# Editing a nanobody against a Deinococcus acyl-CoA thioesterase

Target, acyl-CoA thioesterase from Deinococcus: MSRTLVVPPPAHPSAADGTTSCAPAATAEQLRLRRFSLRLTVQSAELDELGHVNNVVYLGWIEQVARAHAESVGAGFAEMSATGVVAVVRKHSLHYHRSALLGDEVEIQTQIETGGGLRAVRQNRIVNATTGELLVDGETEWVWINPQTGRPKRPPQELLSRFGY

Starting nanobody, numbered sequentially along the chain: EVQLVESGGGLVQPGGSLTLSCAASGFIDVDFVMAWYRQAPGKKRELVAGINIEGKTKYMDSVKGRFTISRDNAKNSVYLQMNSLRAEDTAVYYCAAVDLWDEDYTYWGQGTLVTVSS

Predicted complex (target, then binder):
Amino acid sequence: MSRTLVVPPPAHPSAADGTTSCAPAATAEQLRLRRFSLRLTVQSAELDELGHVNNVVYLGWIEQVARAHAESVGAGFAEMSATGVVAVVRKHSLHYHRSALLGDEVEIQTQIETGGGLRAVRQNRIVNATTGELLVDGETEWVWINPQTGRPKRPPQELLSRFGY
Amino acid sequence: EVQLVESGGGLVQPGGSLTLSCAASGFIDVDFVMAWYRQAPGKKRELVAGINIEGKTKYMDSVKGRFTISRDNAKNSVYLQMNSLRAEDTAVYYCAAVDLWDEDYTYWGQGTLVTVSS
């Protein structure tokens, strides 16, 4: 894996797209902190009997990129736990467009679309890194909880700011 | 703004060869993927070959071993060498610059016609 961080392109400024009455527009640095990607090469163990990547594998990659994102901004499990909160998945939604095949290089992309509260929504894409073809897209809803009680708990602002909130 | 200009299409007999070229201008990003697509009359546009900035390539099955995609990053150009052409390769060929983060911002050339017939 030759590169685990991809500098997000700022070529598509979506912060101004018809939502100017909500929260203040994010800075360029905040937007960079909200995006992350990984590159992986498809392995034989990840294939089904048809030689296509098993549908569950894509979900595993989506969780992997989210964990790697958190680690990259200094907000991995150990750091979250030290503040008395952890993030857990509440819902995944995926659309499968094309299969990945053995030896394909894929890029798993995640972008936090909403955050700064008890919930965070990530938009996820898995693309063929050689052709640009979209393989899977979807979203993940994360909820911050107190790991001792399982109840929702707001993370400290310092933790949220590491994700650009 | 990115503009893509294809050239090199034409009429060729079966078994012949052509080289397609695509010159890109404007926005240059190291994370863009370049690709060739084709569209035959009455069919959907289909990916022929792709190449990333590092030179890794991928081909549709029916062209493997016959077509070669290459790029010259210094000239912002991409090429498709097409050998052993068949009648079924007849199509309009399009160059594309694909943004890995948002495929809705794919830039397309105007296309160049390749006709393979005797």

All structures and binding outcomes here are predictions, with no experimental support.

## Variant 1: I51H, W101V, D102T

With I51H, W101V and D102T, predicted affinity falls far below that of the starting design, which remains the reference. In that design, the binder's Trp101, in CDR3, lies against target Arg35, Phe36, Ser37, Gln109 and Thr110, while Ile51 forms a backbone hydrogen bond with target Thr130. Valine probably cannot cover tryptophan's broad patch, but the variant has no reliable pose and no edit is isolated.

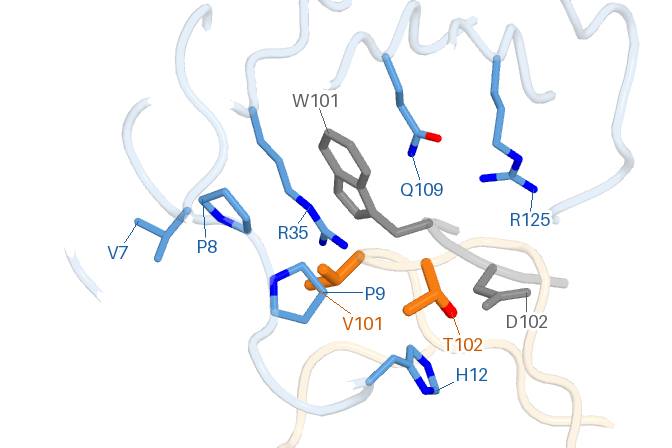
W101V and D102T overlaid on the earlier pose near target His12, Arg35 and Gln109, with old side chains gray, new ones orange and target residues blue. These views use one predicted model apiece and draw its polar contacts as dashes; a bond that most other predictions lack is treated as absent in the text.

## Variant 2: L100I, D102I

Following L100I and D102I, the binder is expected to bind far less tightly. Its Leu100 touches target Val127 and makes backbone hydrogen bonds to Gln109 and Arg125, whereas its Asp102 only grazes the target. Isoleucine branches closer to the backbone and might disturb those bonds, though no dependable pose confirms this.

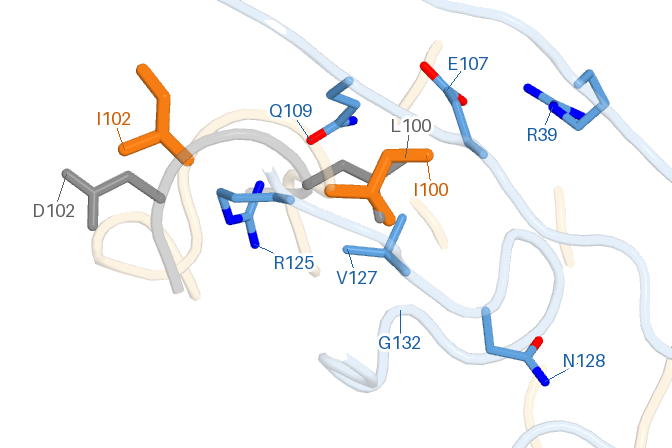
L100I and D102I near target Gln109, Arg125 and Val127.

## Variant 3: E103P, D104E, Y105S

When E103P, D104E and Y105S are introduced, predicted binding improves, and this variant becomes the reference. The binder gives up Glu103's salt bridge to target Arg125 and Tyr105's contact with target His12. Its Leu100 loses the hydrogen bond to target Arg125 but gains contact with Ala129. Binder position 104 has no steady partner before or after. These contacts hardly explain the gain; proline may help by stiffening CDR3.

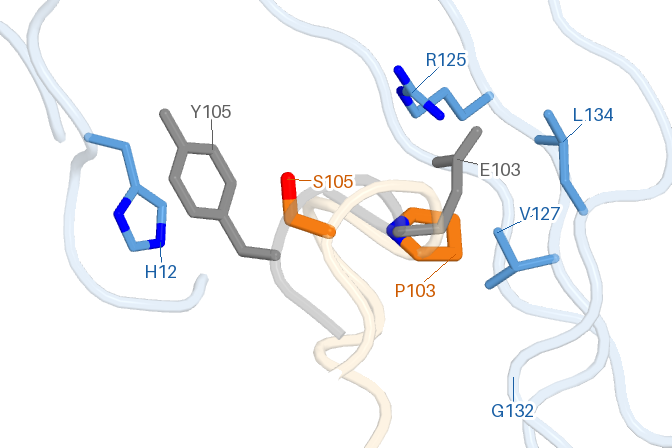
E103P and Y105S near target His12, Arg125 and Leu134.

## Variant 4: V33D, E104D

Introduced together, V33D and E104D are a large setback for predicted binding. The binder's Val33, in CDR1, rests against target Thr130 and Thr131, while its Glu104 has no steady contact. Burying a charge against that threonine loop is a plausible cost, although the variant cannot be placed with confidence.

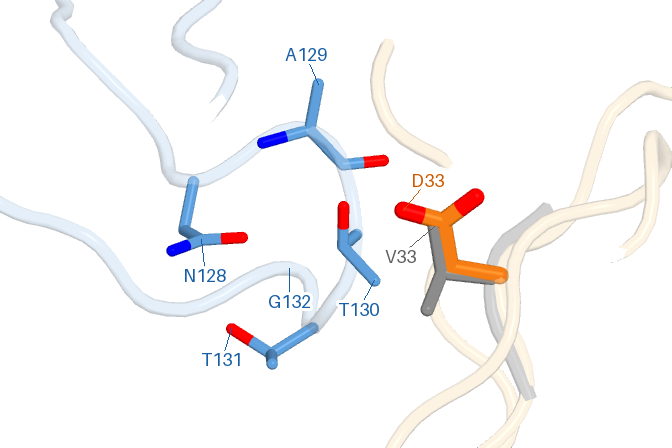
V33D overlaid on the earlier pose beside target Thr130 and Thr131.

## Variant 5: G50K, L100F

For G50K with L100F, the computed result is a large loss of binding relative to the reference. The binder's Gly50 skims target Thr130 and Thr131, and its Leu100 sits against target Val127 and Ala129. Both replacements add bulk where room may be scarce, and no trustworthy pose emerges.

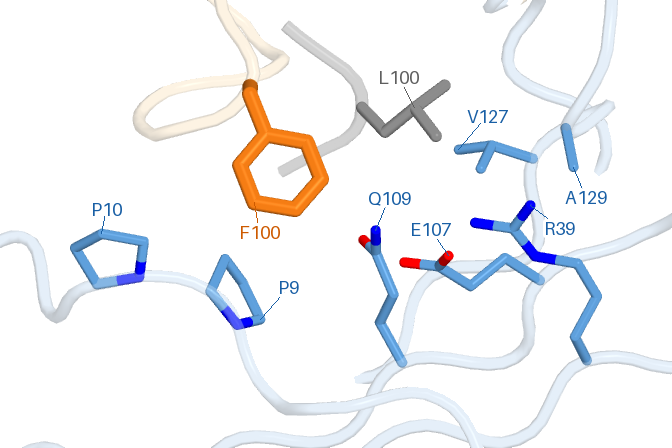
L100F overlaid on the earlier pose near target Gln109, Val127 and Ala129.

## Variant 6: D29F, D99L

With D29F and D99L, the modelled grip on the target tightens, and both edits enter the reference. The aspartates only brushed target Pro10 and His12, respectively, and neither replacement makes steady contact. The gains appear in CDR2: binder Asn52 now meets target Thr130 and hydrogen-bonds to the backbone of Ala129, and binder Glu54 forms a salt bridge with target Arg39. The binder's Val33 loses touch with target Thr130. The benefit seems indirect, perhaps through loop shape or reduced negative charge.

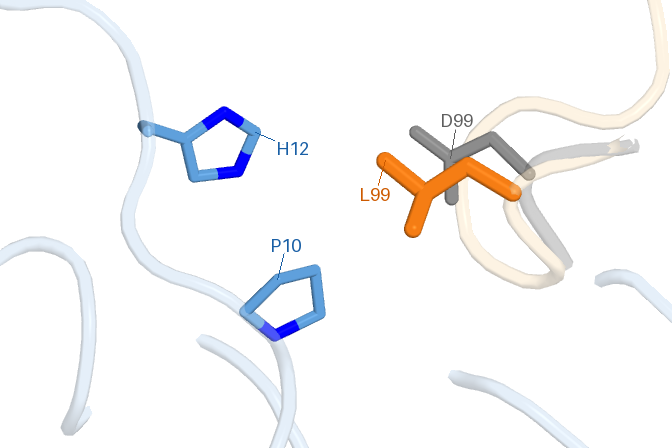
D99L near target Pro10 and His12.

## Variant 7: V33N, G50L, W101Y

With V33N, G50L and W101Y, predicted affinity is greatly diminished. The first two edits bring polarity and bulk next to target Thr131. The third shrinks the ring system that covers target Arg35, Phe36 and Gln109. Any of them could be responsible, and there is no credible pose to consult.

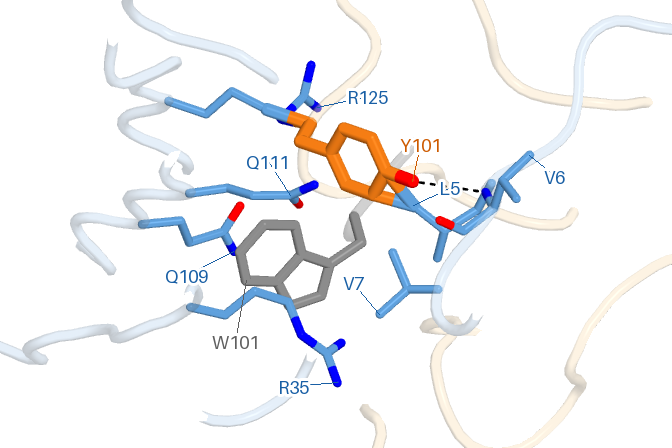
W101Y near target Arg35, Gln109 and Arg125.

## Variant 8: N52D, T57A, L100I

Following N52D, T57A and L100I, the binder is predicted to hold the target far less tightly, with no settled pose. Its Thr57 had little contact to lose, but aspartate lacks the amide with which Asn52 can donate a hydrogen bond to the backbone of target Ala129. Isoleucine may also fit poorly where binder Leu100 meets target Val127 and Ala129.

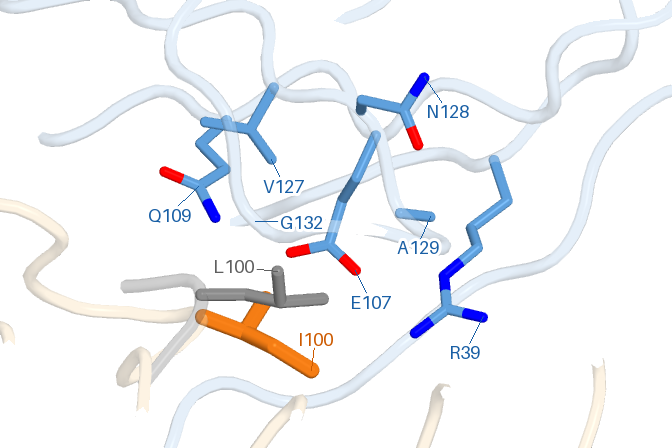
L100I overlaid on the earlier pose near target Gln109, Val127 and Ala129.

## Variant 9: N52D, L99F

Introduced into the reference, N52D and L99F are a major setback for modelled binding, and placement is again uncertain. The binder's Leu99 has no steady target contact, so suspicion falls on losing Asn52's hydrogen bond to target Ala129. A carboxylate is a poor partner for a backbone carbonyl, though the phenylalanine could also distort CDR3.

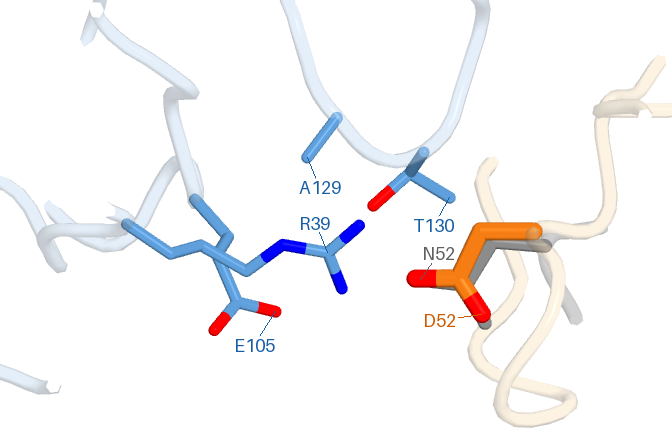
N52D near target Ala129 and Thr130.

## Variant 10: I28T, D102Y

For I28T with D102Y, the predicted result is a gain in binding, and the variant becomes the reference. Binder position 28 has no steady target contact in either form, nor did Asp102, but Tyr102 hydrogen-bonds to target His12 and Arg35. Tyrosine's longer reach probably supplies the gain, although it is not tested alone.

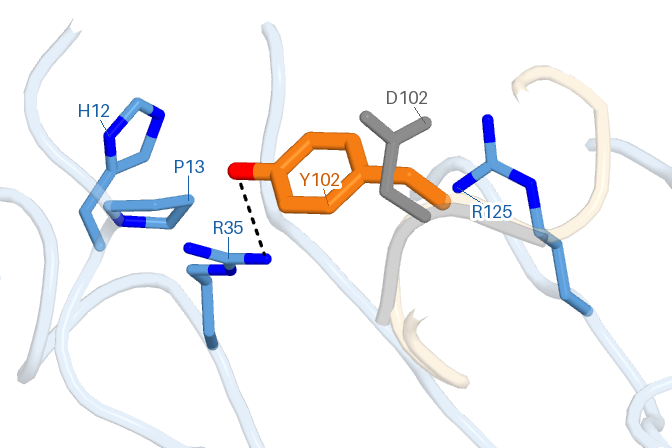
D102Y near target His12 and Arg35.

## Variant 11: E54Y, W101M

With E54Y and W101M, the computed grip loosens sharply, leaving no reliable pose. Neutral tyrosine cannot keep binder Glu54's salt bridge to target Arg39. Flexible methionine probably also replaces little of the flat surface that binder Trp101 now presents to target Pro9, Pro10, Arg35, Phe36 and Gln109.

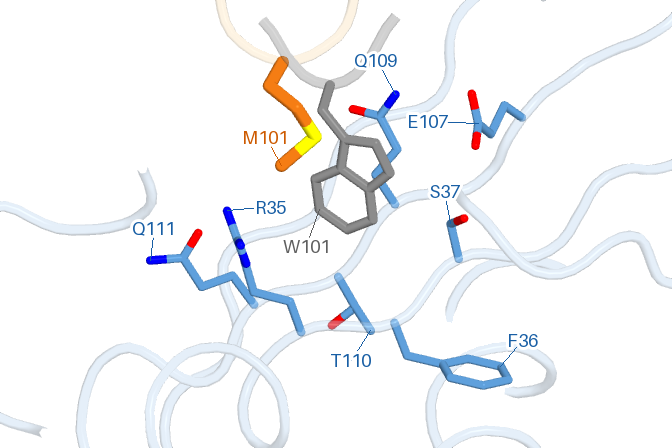
W101M near target Arg35, Phe36 and Gln109.

## Variant 12: G50P, L100V

With G50P and L100V, predicted affinity drops far below the reference. Locally, the fit looks reasonable: Pro50 presses against target Thr130 and Thr131, and Val100 keeps the backbone bond to target Gln109 while trading Ala129 for Glu107 and Val127. Binder Leu99 also gains contact with target Pro10. However, binder Lys58 loses both threonines, and binder Leu47 loses target Glu133. The new contacts may come at the expense of more useful ones nearby.

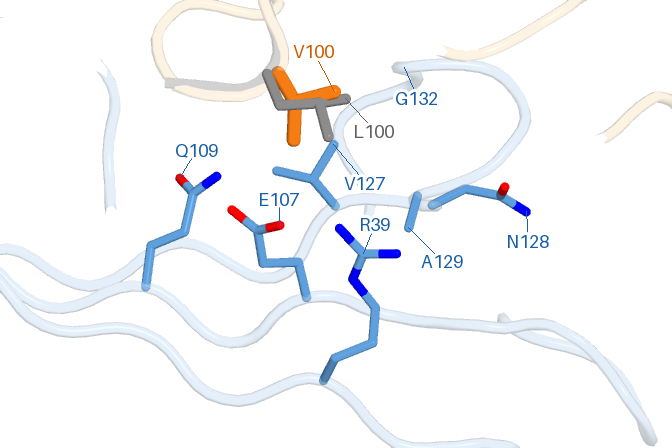
L100V near target Glu107, Gln109 and Val127.

## Variant 13: Y102D, P103E, E104D

Following Y102D, P103E and E104D, much weaker binding is expected, and no convincing pose is found. In the current reference, binder Pro103 nestles against target Arg125, Val127 and Leu134, and binder Glu104 makes a salt bridge to target Arg125 and touches Leu134. Restoring the starting residues plausibly disrupts these contacts along with Tyr102's hydrogen bonds.

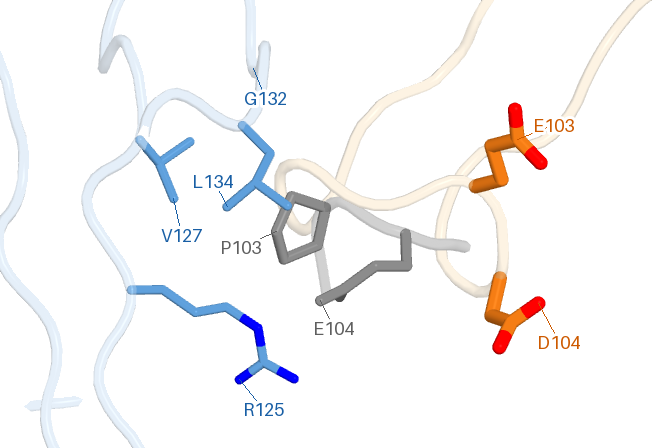
P103E and E104D overlaid on the earlier pose near target Arg125, Val127 and Leu134.

## Variant 14: T57R, E104V

When T57R and E104V are introduced, predicted binding is weakened. Binder position 57 only grazes target Thr130 with either side chain. Val104 loses the salt bridge to target Arg125 and most of the contact with Leu134, making it the likelier cause.

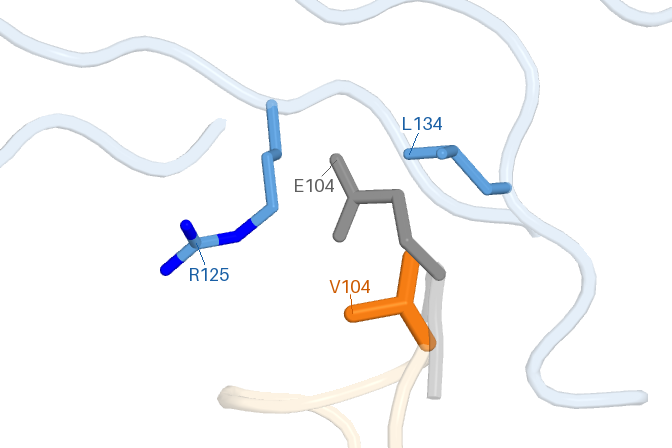
E104V near target Arg125 and Leu134.

## Variant 15: V33L, V98Q

Introduced together, V33L and V98Q are a severe setback for predicted binding, so the reference stands. The binder's Val33 and Val98 lie against target Thr131 and Gly132, respectively. Longer side chains may crowd this loop, and glutamine adds polarity, but the variant's pose is too uncertain to tell.

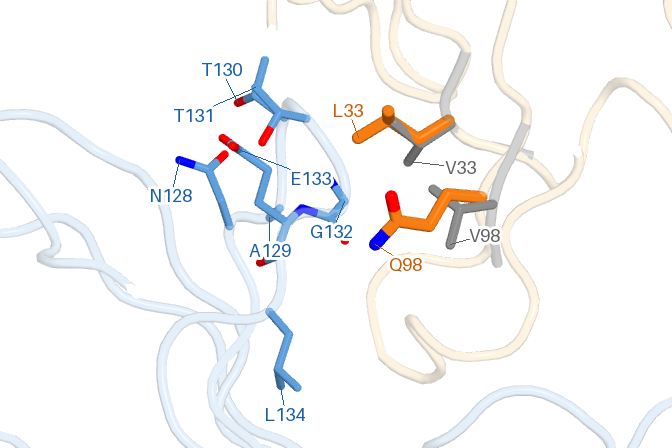
V33L and V98Q overlaid on the earlier pose near target Thr131 and Gly132.

## The resulting design and what the predictions favor

The best design is variant 10, predicted to bind far better than the start. It carries I28T, D29F, D99L, D102Y, E103P, D104E and Y105S.

Final sequence: EVQLVESGGGLVQPGGSLTLSCAASGFTFVDFVMAWYRQAPGKKRELVAGINIEGKTKYMDSVKGRFTISRDNAKNSVYLQMNSLRAEDTAVYYCAAVLLWYPESTYWGQGTLVTVSS

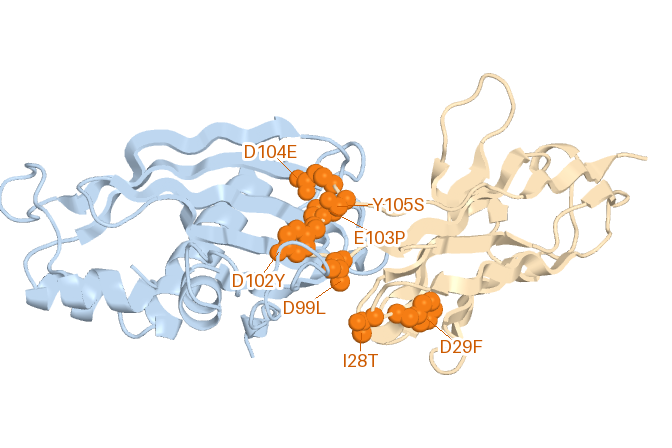
The final complex, with the target pale blue, the binder pale orange and side chains that differ from the start as orange spheres.

Because every variant combines edits, preferences at single positions are inferences. In the binder's CDR3, the predictions favor Leu100 beside target Gln109 and Ala129, the broad ring of Trp101 over target Arg35 and Phe36, and Tyr102 hydrogen-bonding to target His12 and Arg35. Compact Pro103 and acidic Glu104 complete the loop against target Arg125 and Leu134.

Around the target loop from Ala129 to Glu133, they favor the binder's small Val33, Gly50 and Val98, nonpolar Leu47 and hydrogen-bond donor Asn52. Complementary charges add to the modelled interface: binder Glu54, Lys56 and Lys58 pair with target Arg39, Glu105 and Asp104, respectively.

In the binder, the predictions argue against extra bulk or polarity at positions 33, 50 and 98, aspartate at 52, beta-branched or aromatic residues at 100, smaller side chains at 101, and loss of the acids at 54 and 104.